# Swapping side chains on a nanobody against a DUF3168 protein

The starting design is a 118-residue nanobody (VHH), aimed at a DUF3168 domain-containing protein from Brachybacterium.

Target sequence: MGFANAQGLVNAHLSEATGLRCVTTIPTTRPDRFVRTIRTGGFLANGVTDVARLTFECWAKSKIDAQADAQQVRAAMLALRGVTLSGVKVHRVEEISAPMDSPDSDSSTPRYVLTHEVYLRGTHRKGQ

Starting nanobody: EVQLVESGGGLVQPGGSLRLSCTASGMTSTRNNWGWYRQAPGNQRELAATIYRSGRTIYADSVKGRFTISRDKNTVYLQMNSLKPEDTAVYYCHLVLFISRPNGGFYWGQGTQVTVSS

Here is the predicted structure of the unmutated complex.
Amino acid sequence: MGFANAQGLVNAHLSEATGLRCVTTIPTTRPDRFVRTIRTGGFLANGVTDVARLTFECWAKSKIDAQADAQQVRAAMLALRGVTLSGVKVHRVEEISAPMDSPDSDSSTPRYVLTHEVYLRGTHRKGQ
Amino acid sequence: EVQLVESGGGLVQPGGSLRLSCTASGMTSTRNNWGWYRQAPGNQRELAATIYRSGRTIYADSVKGRFTISRDKNTVYLQMNSLKPEDTAVYYCHLVLFISRPNGGFYWGQGTQVTVSS
């Protein structure tokens, strides 16, 4: 049983859907406005479904922009219900946490954070 | 202020076709994504199709091969072929603008009814 890279798959989707700079690792030269996708957990359901818990950090120069970006990410994630991305069926998307004001503790940079669980069916390959 | 006006809904027989249109007024930016969502009675609103600013498209699995989203200037279209009774819904135009605004960049139309019945 093989499972998609949920973090990478979703990060690519968000980049296109929102027009925001979406990363999985913060670049050496940090942009002023970006989204970081983090896999914060999850579980295997029924032996066949990867339930990926994904946290999105929406960084911006102002709280207003960070919140607006978080709402775009939220909508783009919920739009994946019943959609196949790059050959991977997204069965379900559950909102775990709506966007929450959570500035960066080190720099006080404005940031909103939200969390979803994404249900992805594993693939079964011949001879596995 | 951006406002969206949908048209093209109606009553059609199974197997028929309809073309939905949605025109945005007040929009001057090409940095945008368009979508069509639909909502049947008793169901949650769901995506039918999206066209990104790059021109790349995504479709719900339930409409792939039958629906085609396209855009021209400030107008988005949804060509719906081989319509089935389960396509009956209110169809909403959706616009995502990538601009800095206090109220975000999401805009919805008022919806247009599509009814597929014999």

Every structure and binding outcome here is a computed prediction, untested by experiment. Numbering runs sequentially along each chain, without an antibody numbering scheme.

The nanobody sits against the target's helices and a neighboring strand. In CDR1, N33 hydrogen-bonds to the backbone of target E16 and A17. In CDR2, Y52 lies against the same pair, S54 hydrogen-bonds to E16, R56 forms a salt bridge with it, and I58 rests on target V83.

The framework joins in: Y37 and L47 cover target A79, while D61 hydrogen-bonds to target G82 and T84 and pairs with K89. In CDR3, F98 meets target G19, and F106 lies across target Q71, Q72 and A75.

## 1. S54Y

Applied to the starting design, S54Y disfavors predicted binding. The small CDR2 serine hydrogen-bonds to target E16, whereas tyrosine finds no lasting contact. Binder N33 also loses its bond to the E16 backbone. Tyrosine still has a hydroxyl, but probably holds it too far out to serve the same partner. The serine stays.

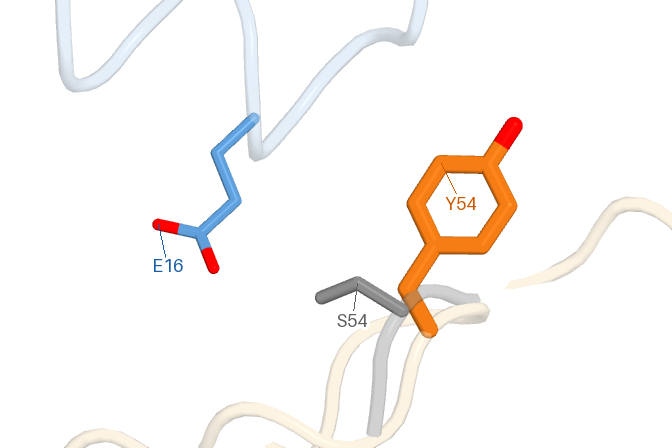
S54Y beside target E16, with the old side chain in gray, the new one in orange and target residues in blue. Each close-up shows one of several predicted models, with close polar atoms joined by dashes; only those that persist from model to model count as bonds in the text.

## 2. Y52K/V96S/F98L

Given Y52K/V96S/F98L, the model expects greatly diminished binding, and the mutant is dropped. It cannot be placed on the target with confidence. The swaps remove the rings that lie on target E16 and A17 (Y52) and G19 (F98), along with a valine that grazes Q72. Lost packing is a plausible cause, but no single swap can be blamed.

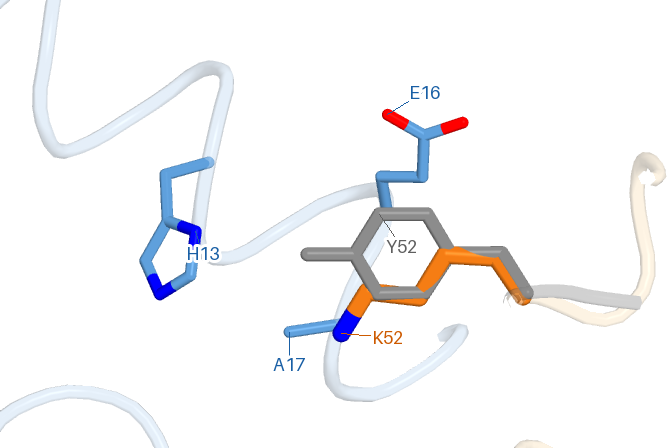
Y52K near target H13, E16 and A17, with the mutant laid onto the earlier design's pose.

## 3. F106K

After F106K, the binder shows a large predicted loss in affinity, again with no reliable placement. The CDR3 phenylalanine covers target Q71, Q72 and A75. A long, charged lysine may be a poor fit for that uncharged patch, though there are no new contacts to test the idea against. The starting design remains the best so far.

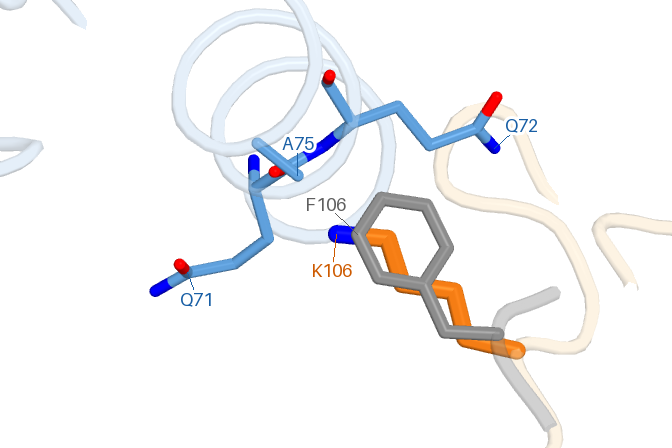
F106K near target Q71, Q72 and A75, with the mutant laid onto the earlier design's pose.

## 4. Y52F/I99P/R101S

With Y52F/I99P/R101S introduced, predicted affinity rises sharply, and all three swaps carry forward. F52 keeps the tyrosine's place on target E16 and A17. In CDR3, P99 and S101 brush target R33 and A68 respectively, where their predecessors had no steady partner.

Their neighbors gain more: binder S100 hydrogen-bonds to target D69 and rests on Q72, while P102 meets target I64. Proline restricts the backbone and may help settle the loop, but the credit belongs to the set.

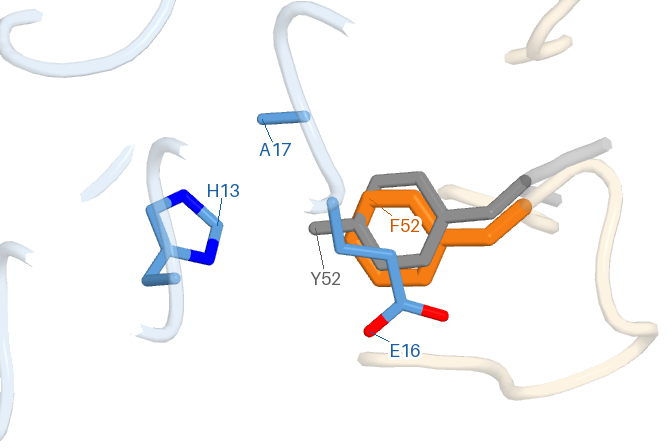
Y52F beside target H13, E16 and A17.

## 5. S54Y/F98S/G105N

Computed against the new best design, S54Y/F98S/G105N is strongly negative for binding and is set aside. Y54 again misses target E16, and S98 gives up the phenylalanine's packing on target A17, T18 and G19.

The pose shifts. Binder N33 lets go of target A17, and S100 loses hydrogen bonds to target R33 and D69. A new bond from N105 to the target T18 backbone and packing of V96 on T18 apparently cannot compensate.

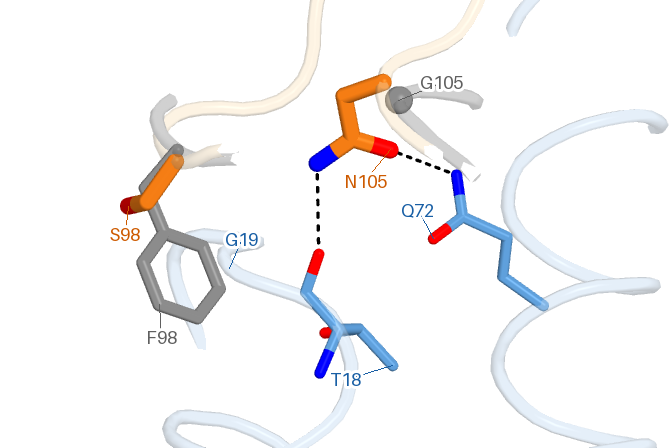
F98S and G105N near target T18, G19 and Q72, with the old binder laid onto the new pose.

## 6. N33W

Carrying N33W, the design is predicted to be a far weaker binder than the best so far, and it has no trustworthy pose. Asparagine's compact amide hydrogen-bonds to the backbone of target E16 and A17. Tryptophan is much bulkier and probably cannot reproduce that close polar fit. N33 stays.

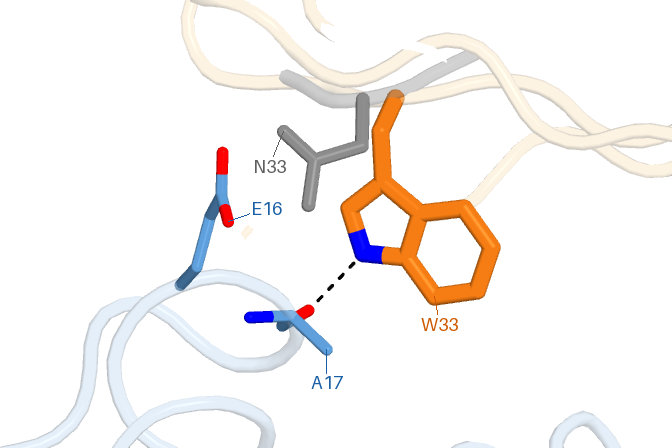
N33W with target E16 and A17.

## 7. G104A

Applied to the best design so far, G104A is about neutral for predicted binding and is not kept. The CDR3 glycine's backbone bond to target Q72 disappears, as do S100's bonds to target R33 and D69 and F98's contact with target A17. Binder P99 gains packing on target L20. So much change with so little effect suggests that these loop contacts are negotiable.

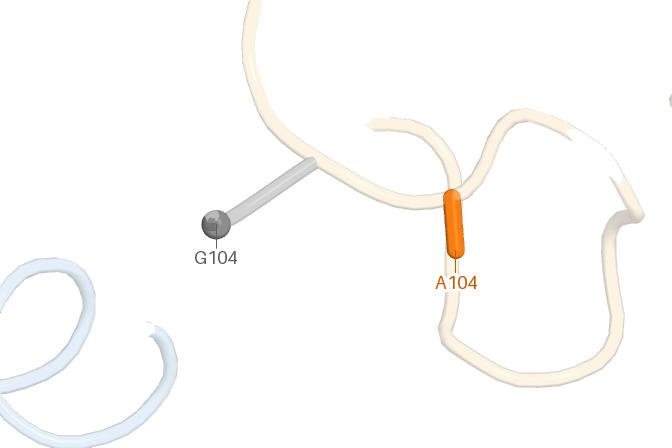
G104A, with the old binder laid onto the new pose and no target residue near enough to draw.

## 8. F52Y/S54Q/P102H

Given F52Y/S54Q/P102H, the model expects much poorer binding, so none is retained. Y52 still lies on target E16 and A17, but Q54 loses the serine's bond to E16. In CDR3, H102 only skims target A68 where proline rested on I64, and S100 releases target R33 and D69. The loss at position 54 echoes mutant 1, though its share here is uncertain.

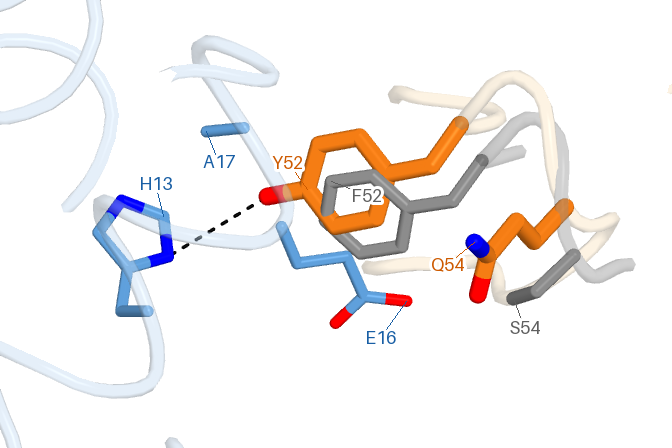
F52Y and S54Q beside target H13, E16 and A17.

## 9. F106S

After F106S, the binder shows a predicted gain in affinity and becomes the best design so far. Serine only grazes target Q72, giving up the ring's broad contact. Elsewhere, binder S101 gains hydrogen bonds to target R33 and D65, and F52 reaches target H13, while the S100 bond to R33 and P102 packing on I64 are lost.

A smaller residue may let CDR3 settle differently. Although mutant 3 had a different background, its loss now looks more like a problem with lysine than a need for the ring.

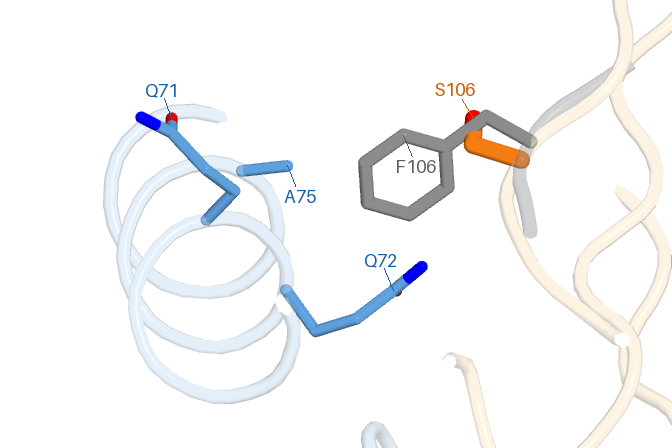
F106S beside target Q71, Q72 and A75.

## 10. Y59M

With Y59M introduced, predicted affinity holds about steady, and the tyrosine stays. This CDR2 residue only brushes target V83 and T84, and methionine just brushes V83. There seems to be little interaction here to gain or lose.

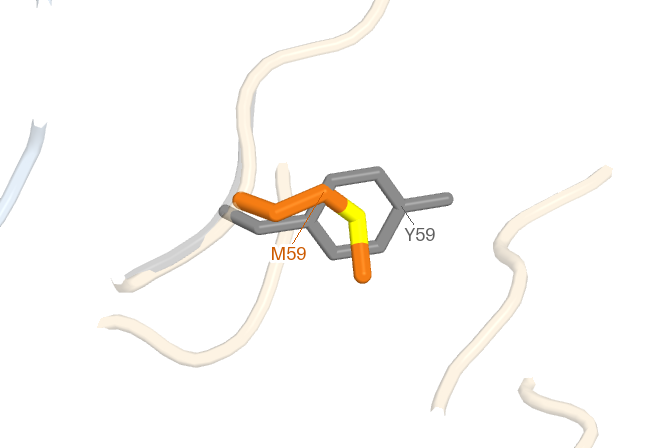
Y59M, with no target residue close enough to draw.

## 11. S54H/I58Q/V96I

For S54H/I58Q/V96I, the computed outcome is strongly negative against the best design so far, which stands. Histidine also fails to replace the serine's bond to target E16. Q58 still touches target V83, though a polar amide may suit valine less well, and I96 only grazes target A17 and Q72.

Binder F52 loses target H13, D61 loses packing on V83, and S101 loses its bond to R33. The swaps' separate effects are unresolved.

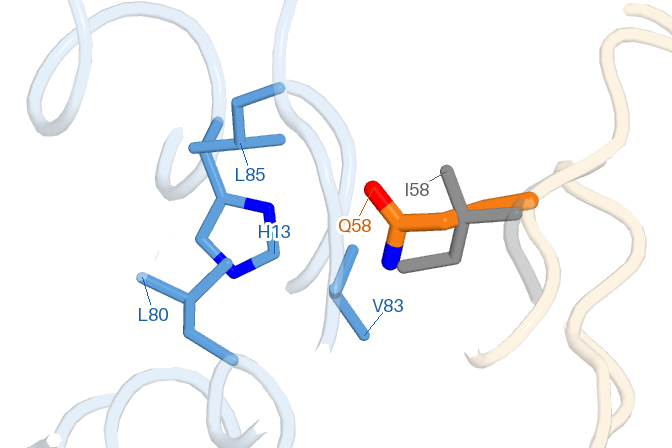
I58Q among target H13, L80, V83 and L85.

## 12. N33H/Y59G/S101R

Carrying N33H/Y59G/S101R, the design is a weaker binder in the model and is dropped. H33 packs against target A17 and keeps that backbone bond, but misses E16. G59 stays peripheral. R101 barely reaches target D65 despite their opposite charges, forfeiting serine's bonds to D65 and R33.

Binder G104 gains a bond to target Q72, and F52 loses H13. The missing bonds at positions 33 and 101 are both plausible causes.

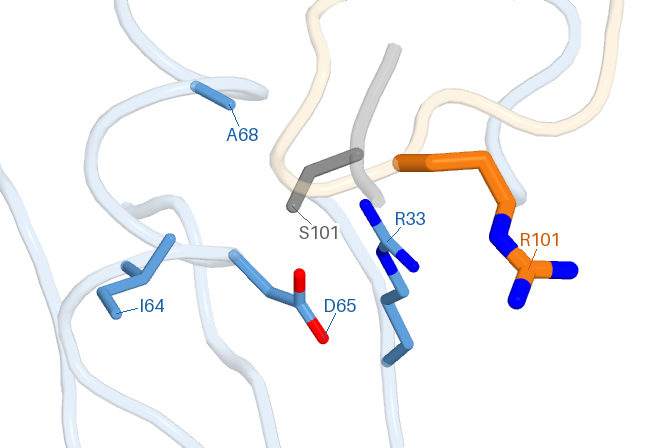
S101R near target R33, I64, D65 and A68.

## 13. V96L

Applied to the best design so far, V96L favors predicted binding and carries forward. Valine only grazes target Q72, whereas leucine packs against target T18. Its extra reach probably gives CDR3 a better nonpolar fit against the helix.

The gain comes even though binder R31 loses a bond to the target G19 backbone, F52 leaves H13 and F98 leaves A17.

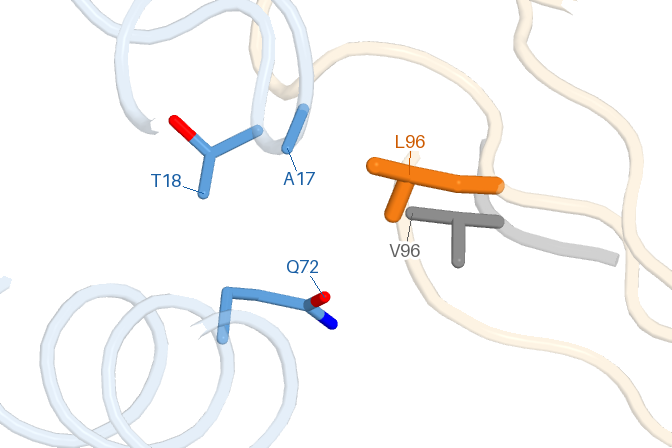
V96L beside target A17, T18 and Q72.

## 14. Y59Q

Given Y59Q, the model expects essentially unaltered binding, and the swap is not adopted. Glutamine skims target V83 just as tyrosine does. Aromatic, nonpolar and polar side chains have now fared alike at this position, which fits a place at the edge of the interface.

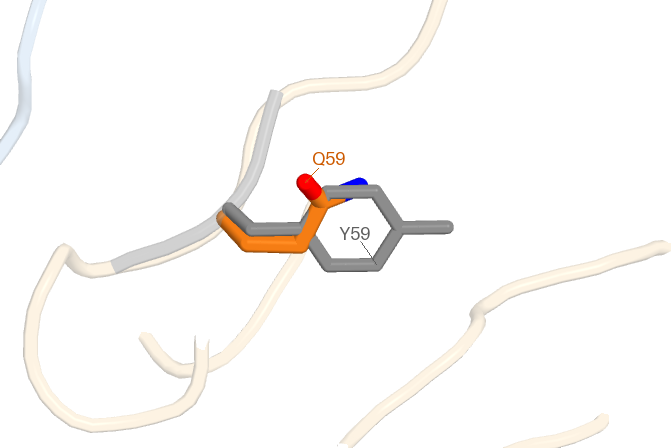
Y59Q, with no target residue within drawing range.

## 15. S100R/N103P/G105P

After S100R/N103P/G105P, the binder shows a predicted loss in affinity, leaving the best design unchanged. Position 100 has no stable partner here as either serine or arginine. P103 gains packing on target T18, L20 and Q72, while P105 loses glycine's light touch on Q72. The contacts alone do not explain the decline, but the prolines may constrain CDR3 unfavorably.

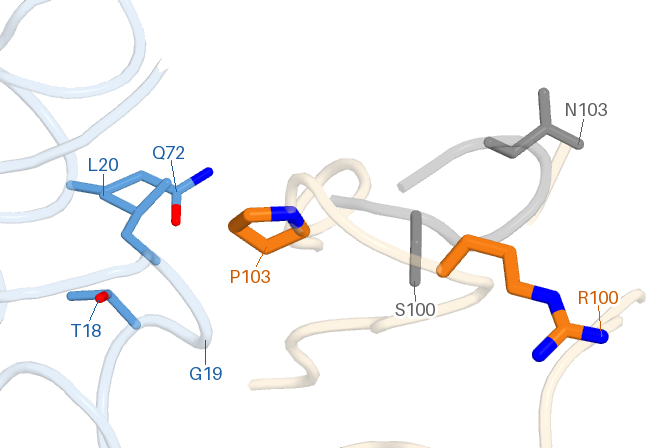
N103P and S100R near target T18, G19, L20 and Q72, with the old binder laid onto the new pose.

## 16. I58L/S100R/G105P

With I58L/S100R/G105P introduced, predicted affinity falls, and the mutant is discarded. L58 packs against target V83 and L85, a natural nonpolar match, where isoleucine now only brushes H13 and V83. R100 again finds no partner and P105 loses Q72. Any benefit from leucine could be masked by the swaps shared with mutant 15.

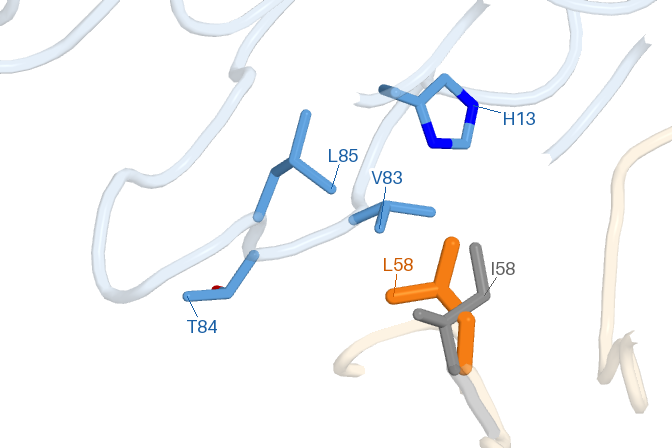
I58L among target H13, V83, T84 and L85.

## 17. G105P

Computed on its own against the best design so far, G105P is negative for binding, so glycine stays. Losing a faint contact with target Q72 seems too little to explain this. More likely, CDR3 needs a backbone shape that glycine allows and proline forbids. This swap could account for the losses in mutants 15 and 16, leaving their other swaps unjudged.

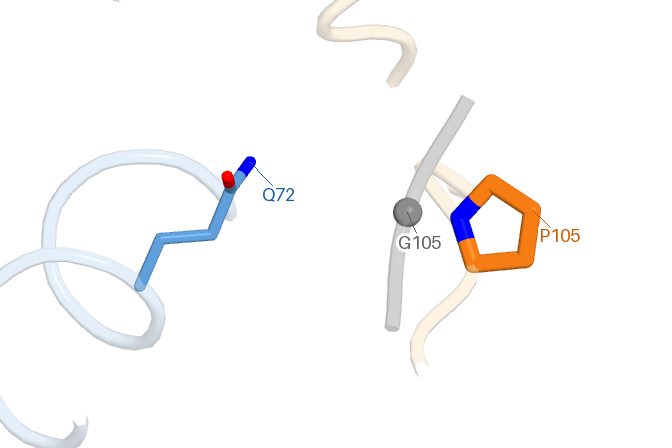
G105P beside target Q72.

## The final design and what the target wants

The best design overall is mutant 13, which carries Y52F/V96L/I99P/R101S/F106S. Its predicted binding is far better than the starting design's, and its interface is modelled with confidence.

Final nanobody: EVQLVESGGGLVQPGGSLRLSCTASGMTSTRNNWGWYRQAPGNQRELAATIFRSGRTIYADSVKGRFTISRDKNTVYLQMNSLKPEDTAVYYCHLLLFPSSPNGGSYWGQGTQVTVSS

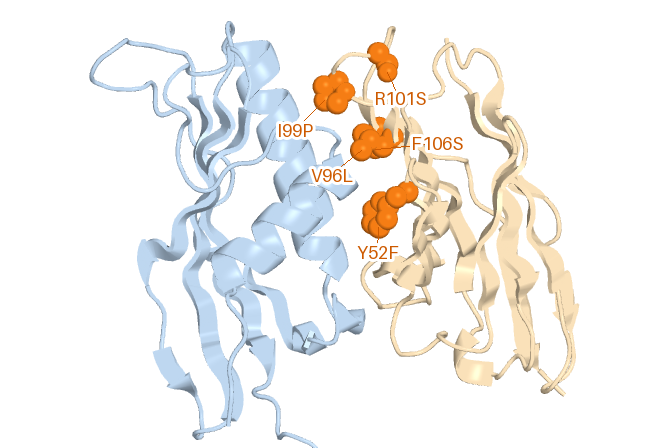
The whole final complex, with the target in pale blue, the binder in pale orange and side chains that differ from the start as orange spheres.

The predictions favor a close polar fit around target E16 and A17. On the binder, that means asparagine at 33 for the backbone, serine at 54 and arginine at 56 for the glutamate, and an aromatic ring at 52 lying across both residues. Every mutant that replaces N33 or S54 with something larger fares worse.

Next door, target T18 and G19 suit nonpolar side chains: leucine at binder position 96 and phenylalanine at 98, although the latter is never tested alone. The framework supplies the rest, with Y37 and L47 on target A79, Q44 bonding to R81, and D61 engaging G82 through T84 and K89. These contacts and R56 are supported by the structure only, as none is swapped.

In CDR3, the predictions favor a small serine at 106 and a flexible glycine at 105, with P99 and S101 supported as part of a set with F52. Position 59 is tolerant, and 104 accepts alanine. The swaps to avoid are bulky residues at 33 and 54, lysine at 106 and proline at 105.